The target is the Sporulation initiation factor Spo0A C-terminal domain-containing protein from Bacillota.

Target sequence: MQTMELNRTDDPGLMEYVTEFMLDMGVPAHLKGYHYLRTAILMAGKDMEVVGSVTKLLYPEIAKLFKTTEQKVERAIRNAIEVSWVRGNADTFEDLFGYSFLTGNTRPTNSEYIAQIADRIRLEMA

Starting minibinder sequence: SRTLNRIINTLKVIKYFKNATEELKASGGDEDDIDDLRQAIEFLTIALDRYIELYKKELEELAQ

Co-folded model of the target and the binder:
């Protein structure tokens, strides 16, 4: 059983591209948040409106898919992003977020992180 | 230096995760969530060690 069931209607190239981005961004695959975050980015890539209301649209769907709670989804994603912000490839972060990466205390919100990657992927796959 | 700033920030993030872990343990939180935090700390510690090693090399170059 693989999590790709959640994305079986998606372009296989999209899944590979998101995965490569997440590895370059330093998101550890062992964290719960890795799987939630990948799903969130894929959903946002298909419909950017979900990042406009993560609590009403994004987290409920992910919680349903992984049989957990919205609160746990939010926390796990936040934790994964915190680790990513420390570990990730500096050039990739500067390319995506520009000026904020080096300040150390300006981690993007969950929705900002997801939106930035999803937007980049939409532009690259267009 | 850029490397020193990354060390300092990584230490701050590790401290945040350690505090969150202790708070979750004290409140009787889910063991799976506690283990997830511990794994995050492990990855951050590995990153810290790499930045410290890089910084040592930068200092050795300056001393030559």
């Amino acid at each position: 059983m693989q999590t790709m069931e959640l994305n079986r209607t998606d372009d296989p190239g999209l899944m590979e591209y998101v995965t490569e981005f997440m590895l370059d961004m330093g998101v550890p695959a062992h964290l719960k948040g890795y799987h939630y975050l990948r799903t969130a980015i894929l959903m946002a890539g298909k419909d950017m409106e979900v990042v406009g209301s993560v609590t009403k649209l994004l987290y409920p769907e992910i919680a349903k898919l992984f049989k957990t709670t919205e609160q746990k989804v939010e926390r796990a994603i936040r934790n994964a992003i915190e680790v990513s912000w420390v570990r990730g490839n500096a050039d990739t972060f500067e390319d995506l977020f520009g000026y904020s990466f080096l300040t150390g205390n300006t981690r993007p919100t969950n929705s900002e992180y997801i939106a930035q990657i999803a937007d980049r992927i939409r532009l690259e796959m267009a | 230096s850029r490397t020193l700033n990354r060390i300092i920030n990584t230490l701050k993030v590790i401290k945040y995760f350690k505090n969150a872990t202790e708070e979750l343990k004290a409140s009787g939180g889910d063991e799976d969530d506690i283990d997830d935090l511990r794994q995050a700390i492990e990855f951050l510690t590995i990153a810290l060690d790499r930045y410290i090693e890089l910084y040592k090399k930068e200092l050795e170059e300056l001393a030559q």

Every structure and binding effect described here was predicted by computation, not measured.

The first step was Ala20→Gln, in the binder's first helix, where alanine had no steady contact with the target. Predicted binding improved, and the variant became the baseline. Gln20 lay against the target's Arg75 and hydrogen-bonded to its Asn79, while the binder's Tyr16 gained a hydrogen bond to target Arg78. The longer, amide-tipped side chain probably reached a polar surface that a methyl group could not.

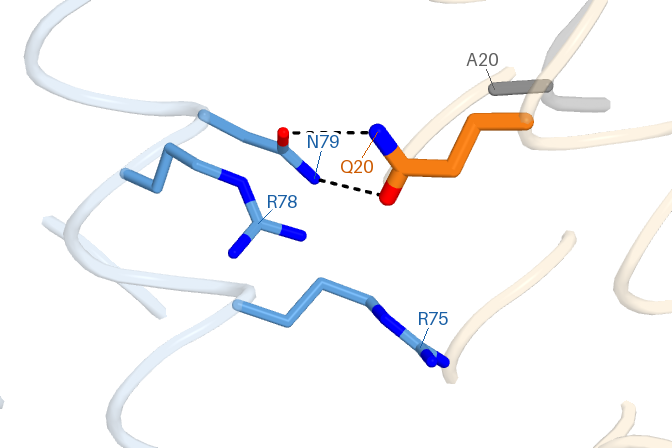
Ala20→Gln beside Arg75, Arg78 and Asn79, with the old side chain gray, the new one orange and target residues blue. Each close-up shows one of several predicted models, with close polar atoms joined by dashes; some don't hold up in repeat predictions, and the text doesn't count them.

Thr10→Ala changed a first-helix residue that only grazed the target's Val86. The design ranked better, and the mutation was kept. Alanine touched Val86 just as lightly, but the binder's Arg2 formed salt bridges with target Asp91 and Glu94, and its Arg6 settled against Val86. The benefit may have been indirect, since alanine is smaller and favors a helix more than threonine does.

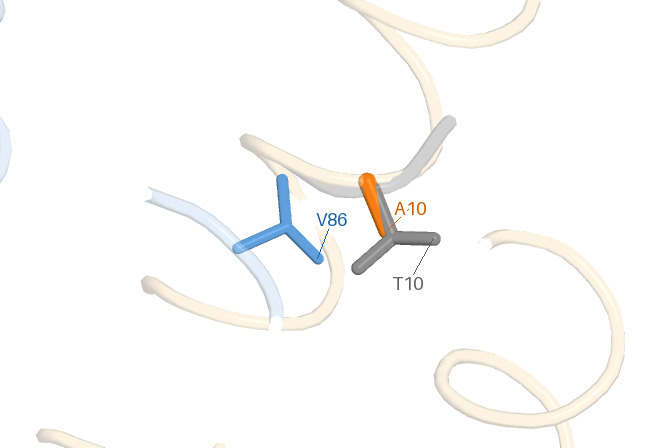
Thr10→Ala next to the target's Val86.

Asn5→Asp and Phe17→Arg came together in the first helix. Asn5 had hydrogen-bonded to the backbone of target Leu102, and Phe17 had rested on target Asn79, Glu82 and Val83. The predicted effect was strongly negative, and both were discarded. Asp5 had no steady partner. Arg17 hydrogen-bonded to Asn79 and formed a salt bridge with Glu82, but left Val83 and sat near the target's Arg78. Charge repulsion and lost nonpolar contact may have outweighed the new bonds, though the two mutations could not be judged separately.

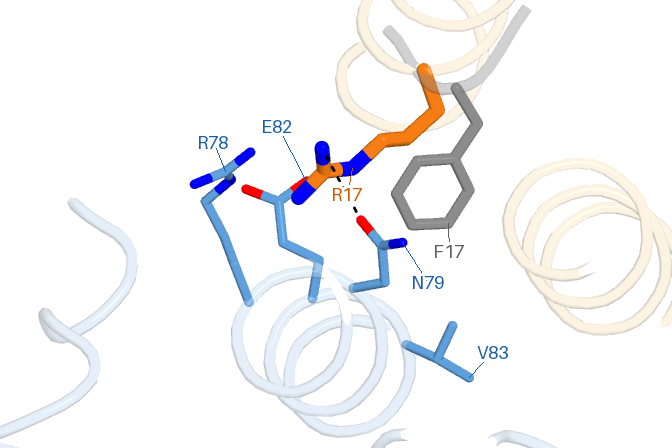
Phe17→Arg among the target's Arg78, Asn79, Glu82 and Val83.

Asn5→His replaced the same asparagine, bonded to the Leu102 backbone, this time alone. Predicted binding was essentially unchanged, so the baseline stood. Histidine lost the bond and merely brushed target Thr103, which suggested that the bond contributed little.

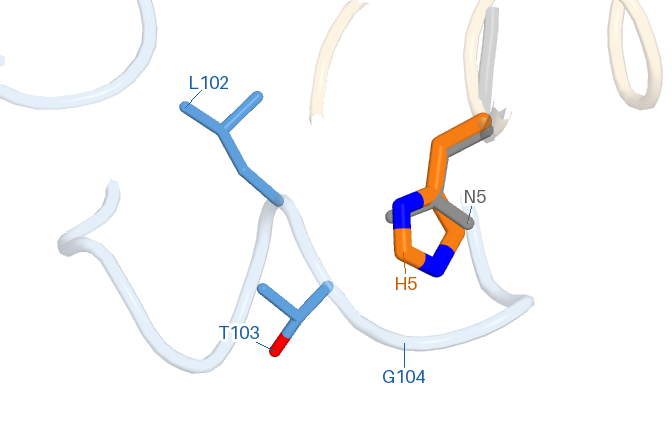
Asn5→His near the target's Leu102, Thr103 and Gly104.

In the second helix, Asp36→Val altered a residue that lay against target Leu31 and Lys32 and hydrogen-bonded to the Lys32 backbone. The variant ranked far worse and was dropped. Valine retained only the Leu31 contact, and the binder's Asp30 and Asp33 lost their salt bridges to target Lys72. A nonpolar side chain cannot accept a hydrogen bond, and losing this anchor probably loosened the neighboring acidic residues too.

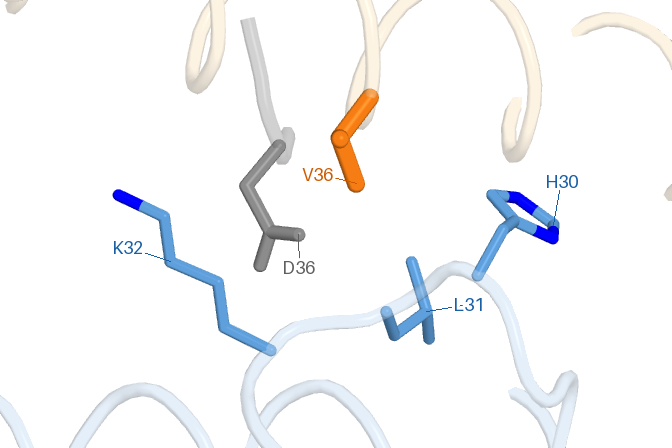
Asp36→Val beside the target's His30, Leu31 and Lys32.

Val13→Tyr enlarged a first-helix residue in contact with target Glu82 and Val86. The predicted effect was neutral, and valine stayed. Tyrosine touched the same residues, so the site apparently had room for a ring but offered it no clear advantage.

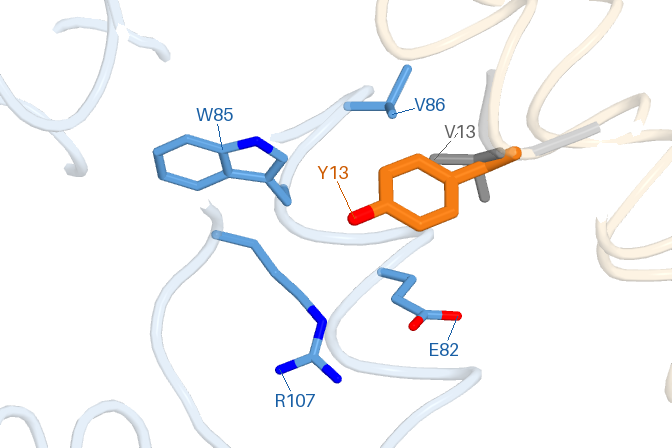
Val13→Tyr with the target's Glu82, Trp85, Val86 and Arg107.

The next step paired Asp32→His with Phe43→Tyr in the second helix. The binder's Asp32 had only skimmed target Lys32, whereas Phe43 had nestled against target Pro28, His30, Leu31 and Arg87. The pair ranked about level with the baseline and was not adopted. His32 remained peripheral, and Tyr43 kept the ring's contacts except for Arg87. Retaining an aromatic ring probably preserved most of the fit.

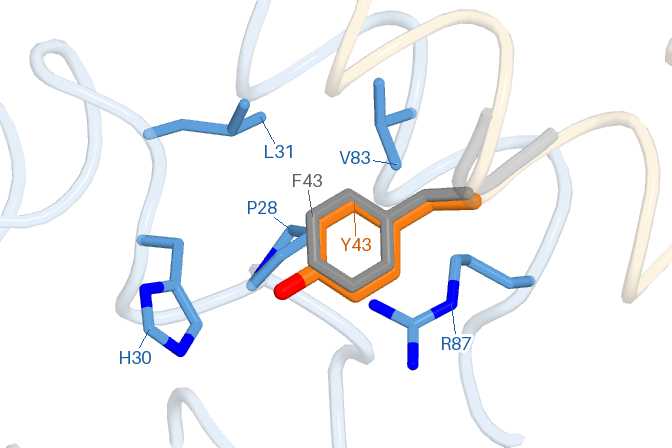
Phe43→Tyr among the target's Pro28, His30, Leu31, Val83 and Arg87.

Gln39→Ile changed a second-helix residue that had made only glancing contact with target His30 and Leu31. Predicted binding improved, and Ile39 joined the baseline. It sat against Leu31, while the binder's Phe43 gave up its own contact with that leucine. A branched hydrocarbon probably covered this nonpolar side chain better than a flexible amide had.

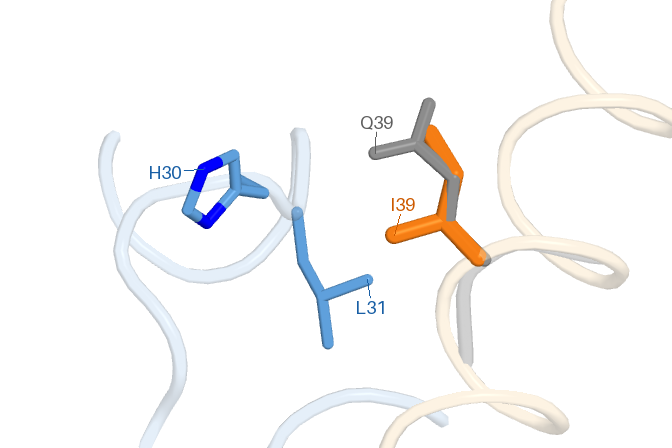
Gln39→Ile beside the target's His30 and Leu31.

Asn5→His was tried again on the updated baseline, in which Asn5 made only slight contact with target Leu102. The ranking hardly moved, and asparagine remained. Histidine found no lasting partner, again suggesting that little depended on this position.

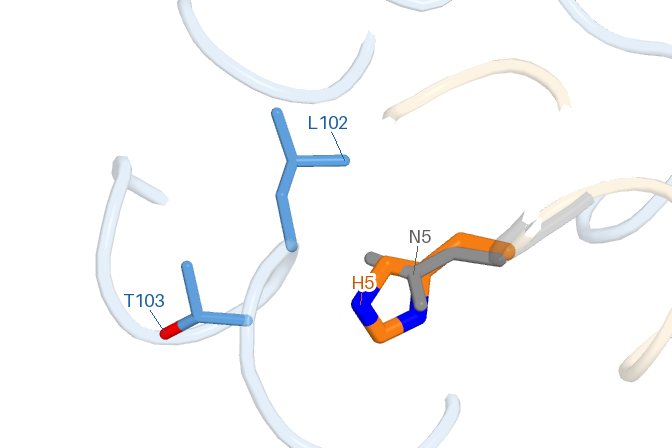
Asn5→His near the target's Leu102 and Thr103.

Glu31→Gln removed a charge from a second-helix residue with no steady target contact. Predicted binding was about the same, and the mutation was not kept. Glutamine made no steady contact either, so the charge was probably too remote to matter.

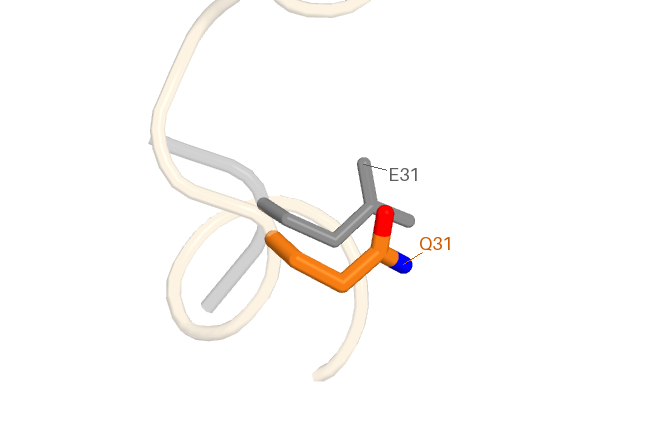
Glu31→Gln, with no target residue close enough to be drawn.

Ala10→Pro revisited the first-helix position that lightly touched target Val86. The predicted effect was negative, and alanine was retained. Proline made fuller contact with Val86, but the binder's Arg6 lost both its packing and its backbone hydrogen bond there, and Arg2 lost its salt bridge to target Glu94. Proline lacks the backbone NH that a helix needs, so it likely distorted the segment carrying these arginines.

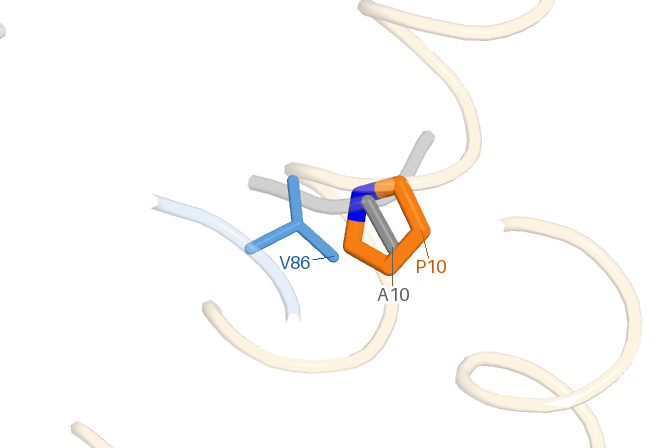
Ala10→Pro next to the target's Val86.

Asn9→Arg lengthened a first-helix residue that leaned on target Trp85. The design ranked much as before, leaving the baseline in place. Arginine kept that contact and hydrogen-bonded to the target backbone at Trp85, Phe101, Leu102 and Gly104, while the binder's Arg2–target Glu94 and binder's Tyr16–target Arg78 interactions disappeared. Those losses, or the cost of immobilizing a long side chain and stripping away its water, may have offset the new bonds.

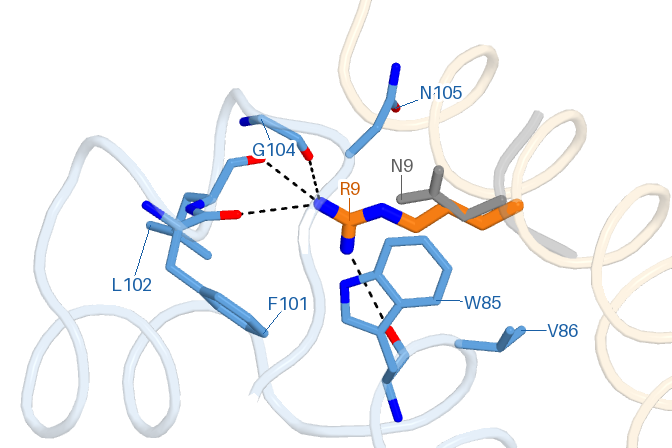
Asn9→Arg with the target's Trp85, Val86, Phe101, Leu102, Gly104 and Asn105.

Ile39→Glu put an acid in place of the second-helix residue covering target Leu31. Predicted binding was reduced, so isoleucine stayed. Glutamate touched target His30 instead of Leu31. Both polar residues tried here had fared worse than isoleucine, supporting the idea that Leu31 preferred a hydrophobic partner.

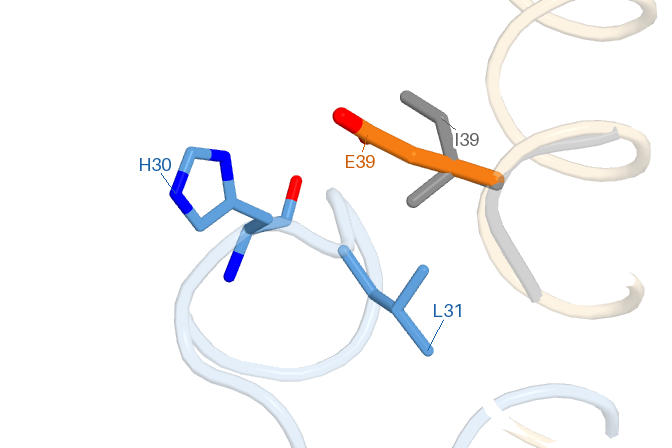
Ile39→Glu beside the target's His30 and Leu31.

Phe17→Ile removed the first-helix ring that spanned target Asn79, Glu82 and Val83. The predicted effect was negligible, and phenylalanine was kept. Isoleucine reached only Asn79, while the binder's Leu24 gained contact with target Arg75. The ring was apparently dispensable when another hydrophobic residue took its place.

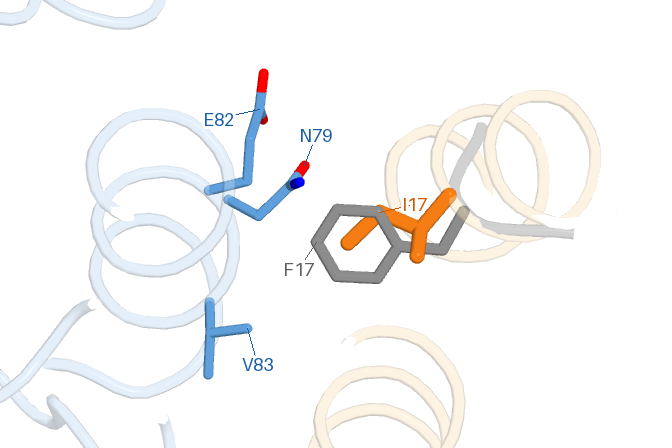
Phe17→Ile near the target's Asn79, Glu82 and Val83.

Phe17→Tyr was then combined with Asp36→Asn. The phenylalanine had lain on target Asn79, Glu82 and Val83, and the aspartate had touched Leu31 and Lys32 and bonded to the Lys32 backbone. Predicted binding was sharply reduced, and neither was carried forward. Tyr17 hydrogen-bonded to Glu82 and the Asn79 backbone but left Val83, while Asn36 kept the backbone bond but left Leu31. Added polarity at position 17 or lost negative charge near Lys32 could have been responsible; each echoed an earlier loss, but this step could not separate them.

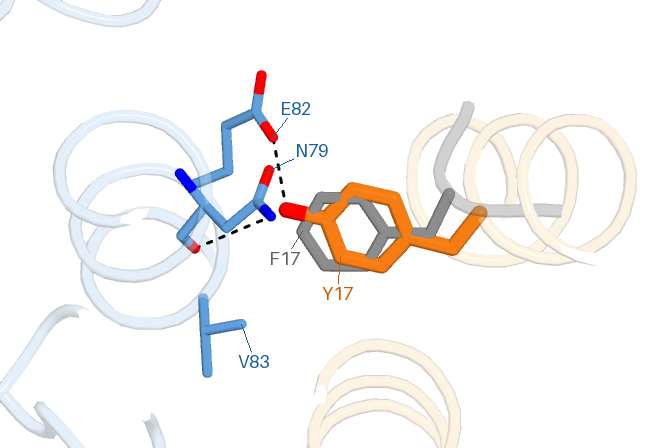
Phe17→Tyr among the target's Asn79, Glu82 and Val83.

Leu44→Val and Tyr51→Leu shrank two second-helix residues. Leu44 had touched target Val83 and Val86, and Tyr51 had hydrogen-bonded to the Val86 backbone. The pair ranked better and became the baseline. Val44 kept only Val83, and Leu51 scarcely reached Val86. However, the binder's Arg6 gained a hydrogen bond to the target's Trp85 backbone and contact with Phe101, and Asn5 regained its bond to Leu102. Smaller side chains may have let the first helix settle differently, though neither mutation could be credited alone.

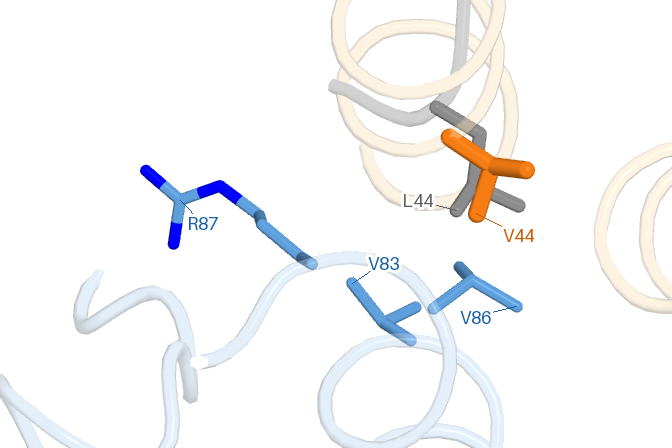
Leu44→Val beside the target's Val83, Val86 and Arg87.

Gln20→Asp and Val44→His changed one residue in each helix. Gln20 had engaged target Arg75 and Asn79, and Val44 had rested on target Val83. The predicted effect was strongly negative, and the baseline was retained. The variant could not be placed reliably on the target, so its contacts offered no explanation. Aspartate may have been too short to replace glutamine, or histidine too bulky and polar beside Val83.

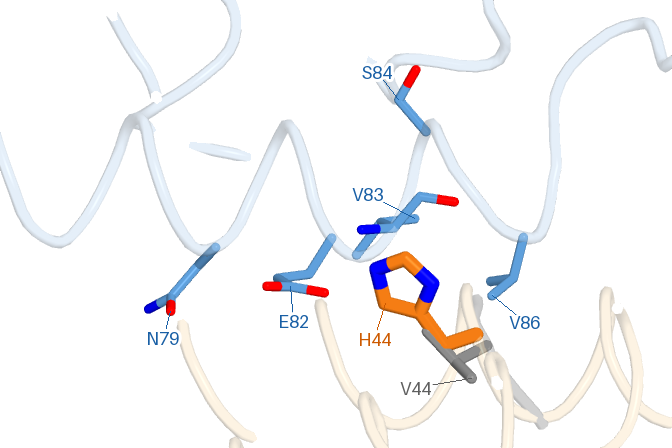
Val44→His, laid onto the earlier design's pose, with the target's Asn79, Glu82, Val83, Ser84 and Val86.

The best design overall carried Thr10→Ala, Ala20→Gln, Gln39→Ile, Leu44→Val and Tyr51→Leu. It ranked far better than the starting design, and its interface was predicted with confidence.

Final sequence: SRTLNRIINALKVIKYFKNQTEELKASGGDEDDIDDLRIAIEFVTIALDRLIELYKKELEELAQ

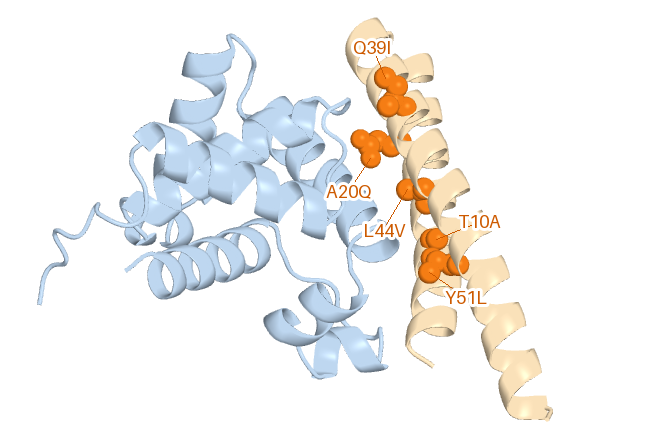
The final complex, with the target pale blue, the binder pale orange and side chains that differ from the start as orange spheres.

Against this target, the predictions favored a hydrophobic center with charged contacts on either side. In the center, they favored binder Ile39 on target Leu31, an aromatic residue at position 43 against Pro28 and His30, and phenylalanine or isoleucine at position 17 by Asn79. Compact Val44, facing Val83, did well together with Leu51. Small, helix-forming Ala10 suited the spot beside Val86, and Gln20 supplied the reach and amide for Arg75 and Asn79.

On one side, the favored design presented Asp30, Asp33 and Asp36 to the target's Lys32 and Lys72, with Asp36 also bonding to the Lys32 backbone. On the other, binder Arg2 paired with target Asp91 and Glu94, and Arg6 bonded to the backbone at Trp85, Val86 and Gly88. Binder positions 5, 9, 13 and 31 tolerated the substitutions tested singly.

The predictions disfavored proline at position 10, valine at 36 and glutamate at 39. Arginine or tyrosine at 17, aspartate at 5 or 20, asparagine at 36 and histidine at 44 were suspect, although each appeared only in a paired change. Extra hydrogen bonds alone did not ensure better predicted binding, particularly when nonpolar contact was lost with them.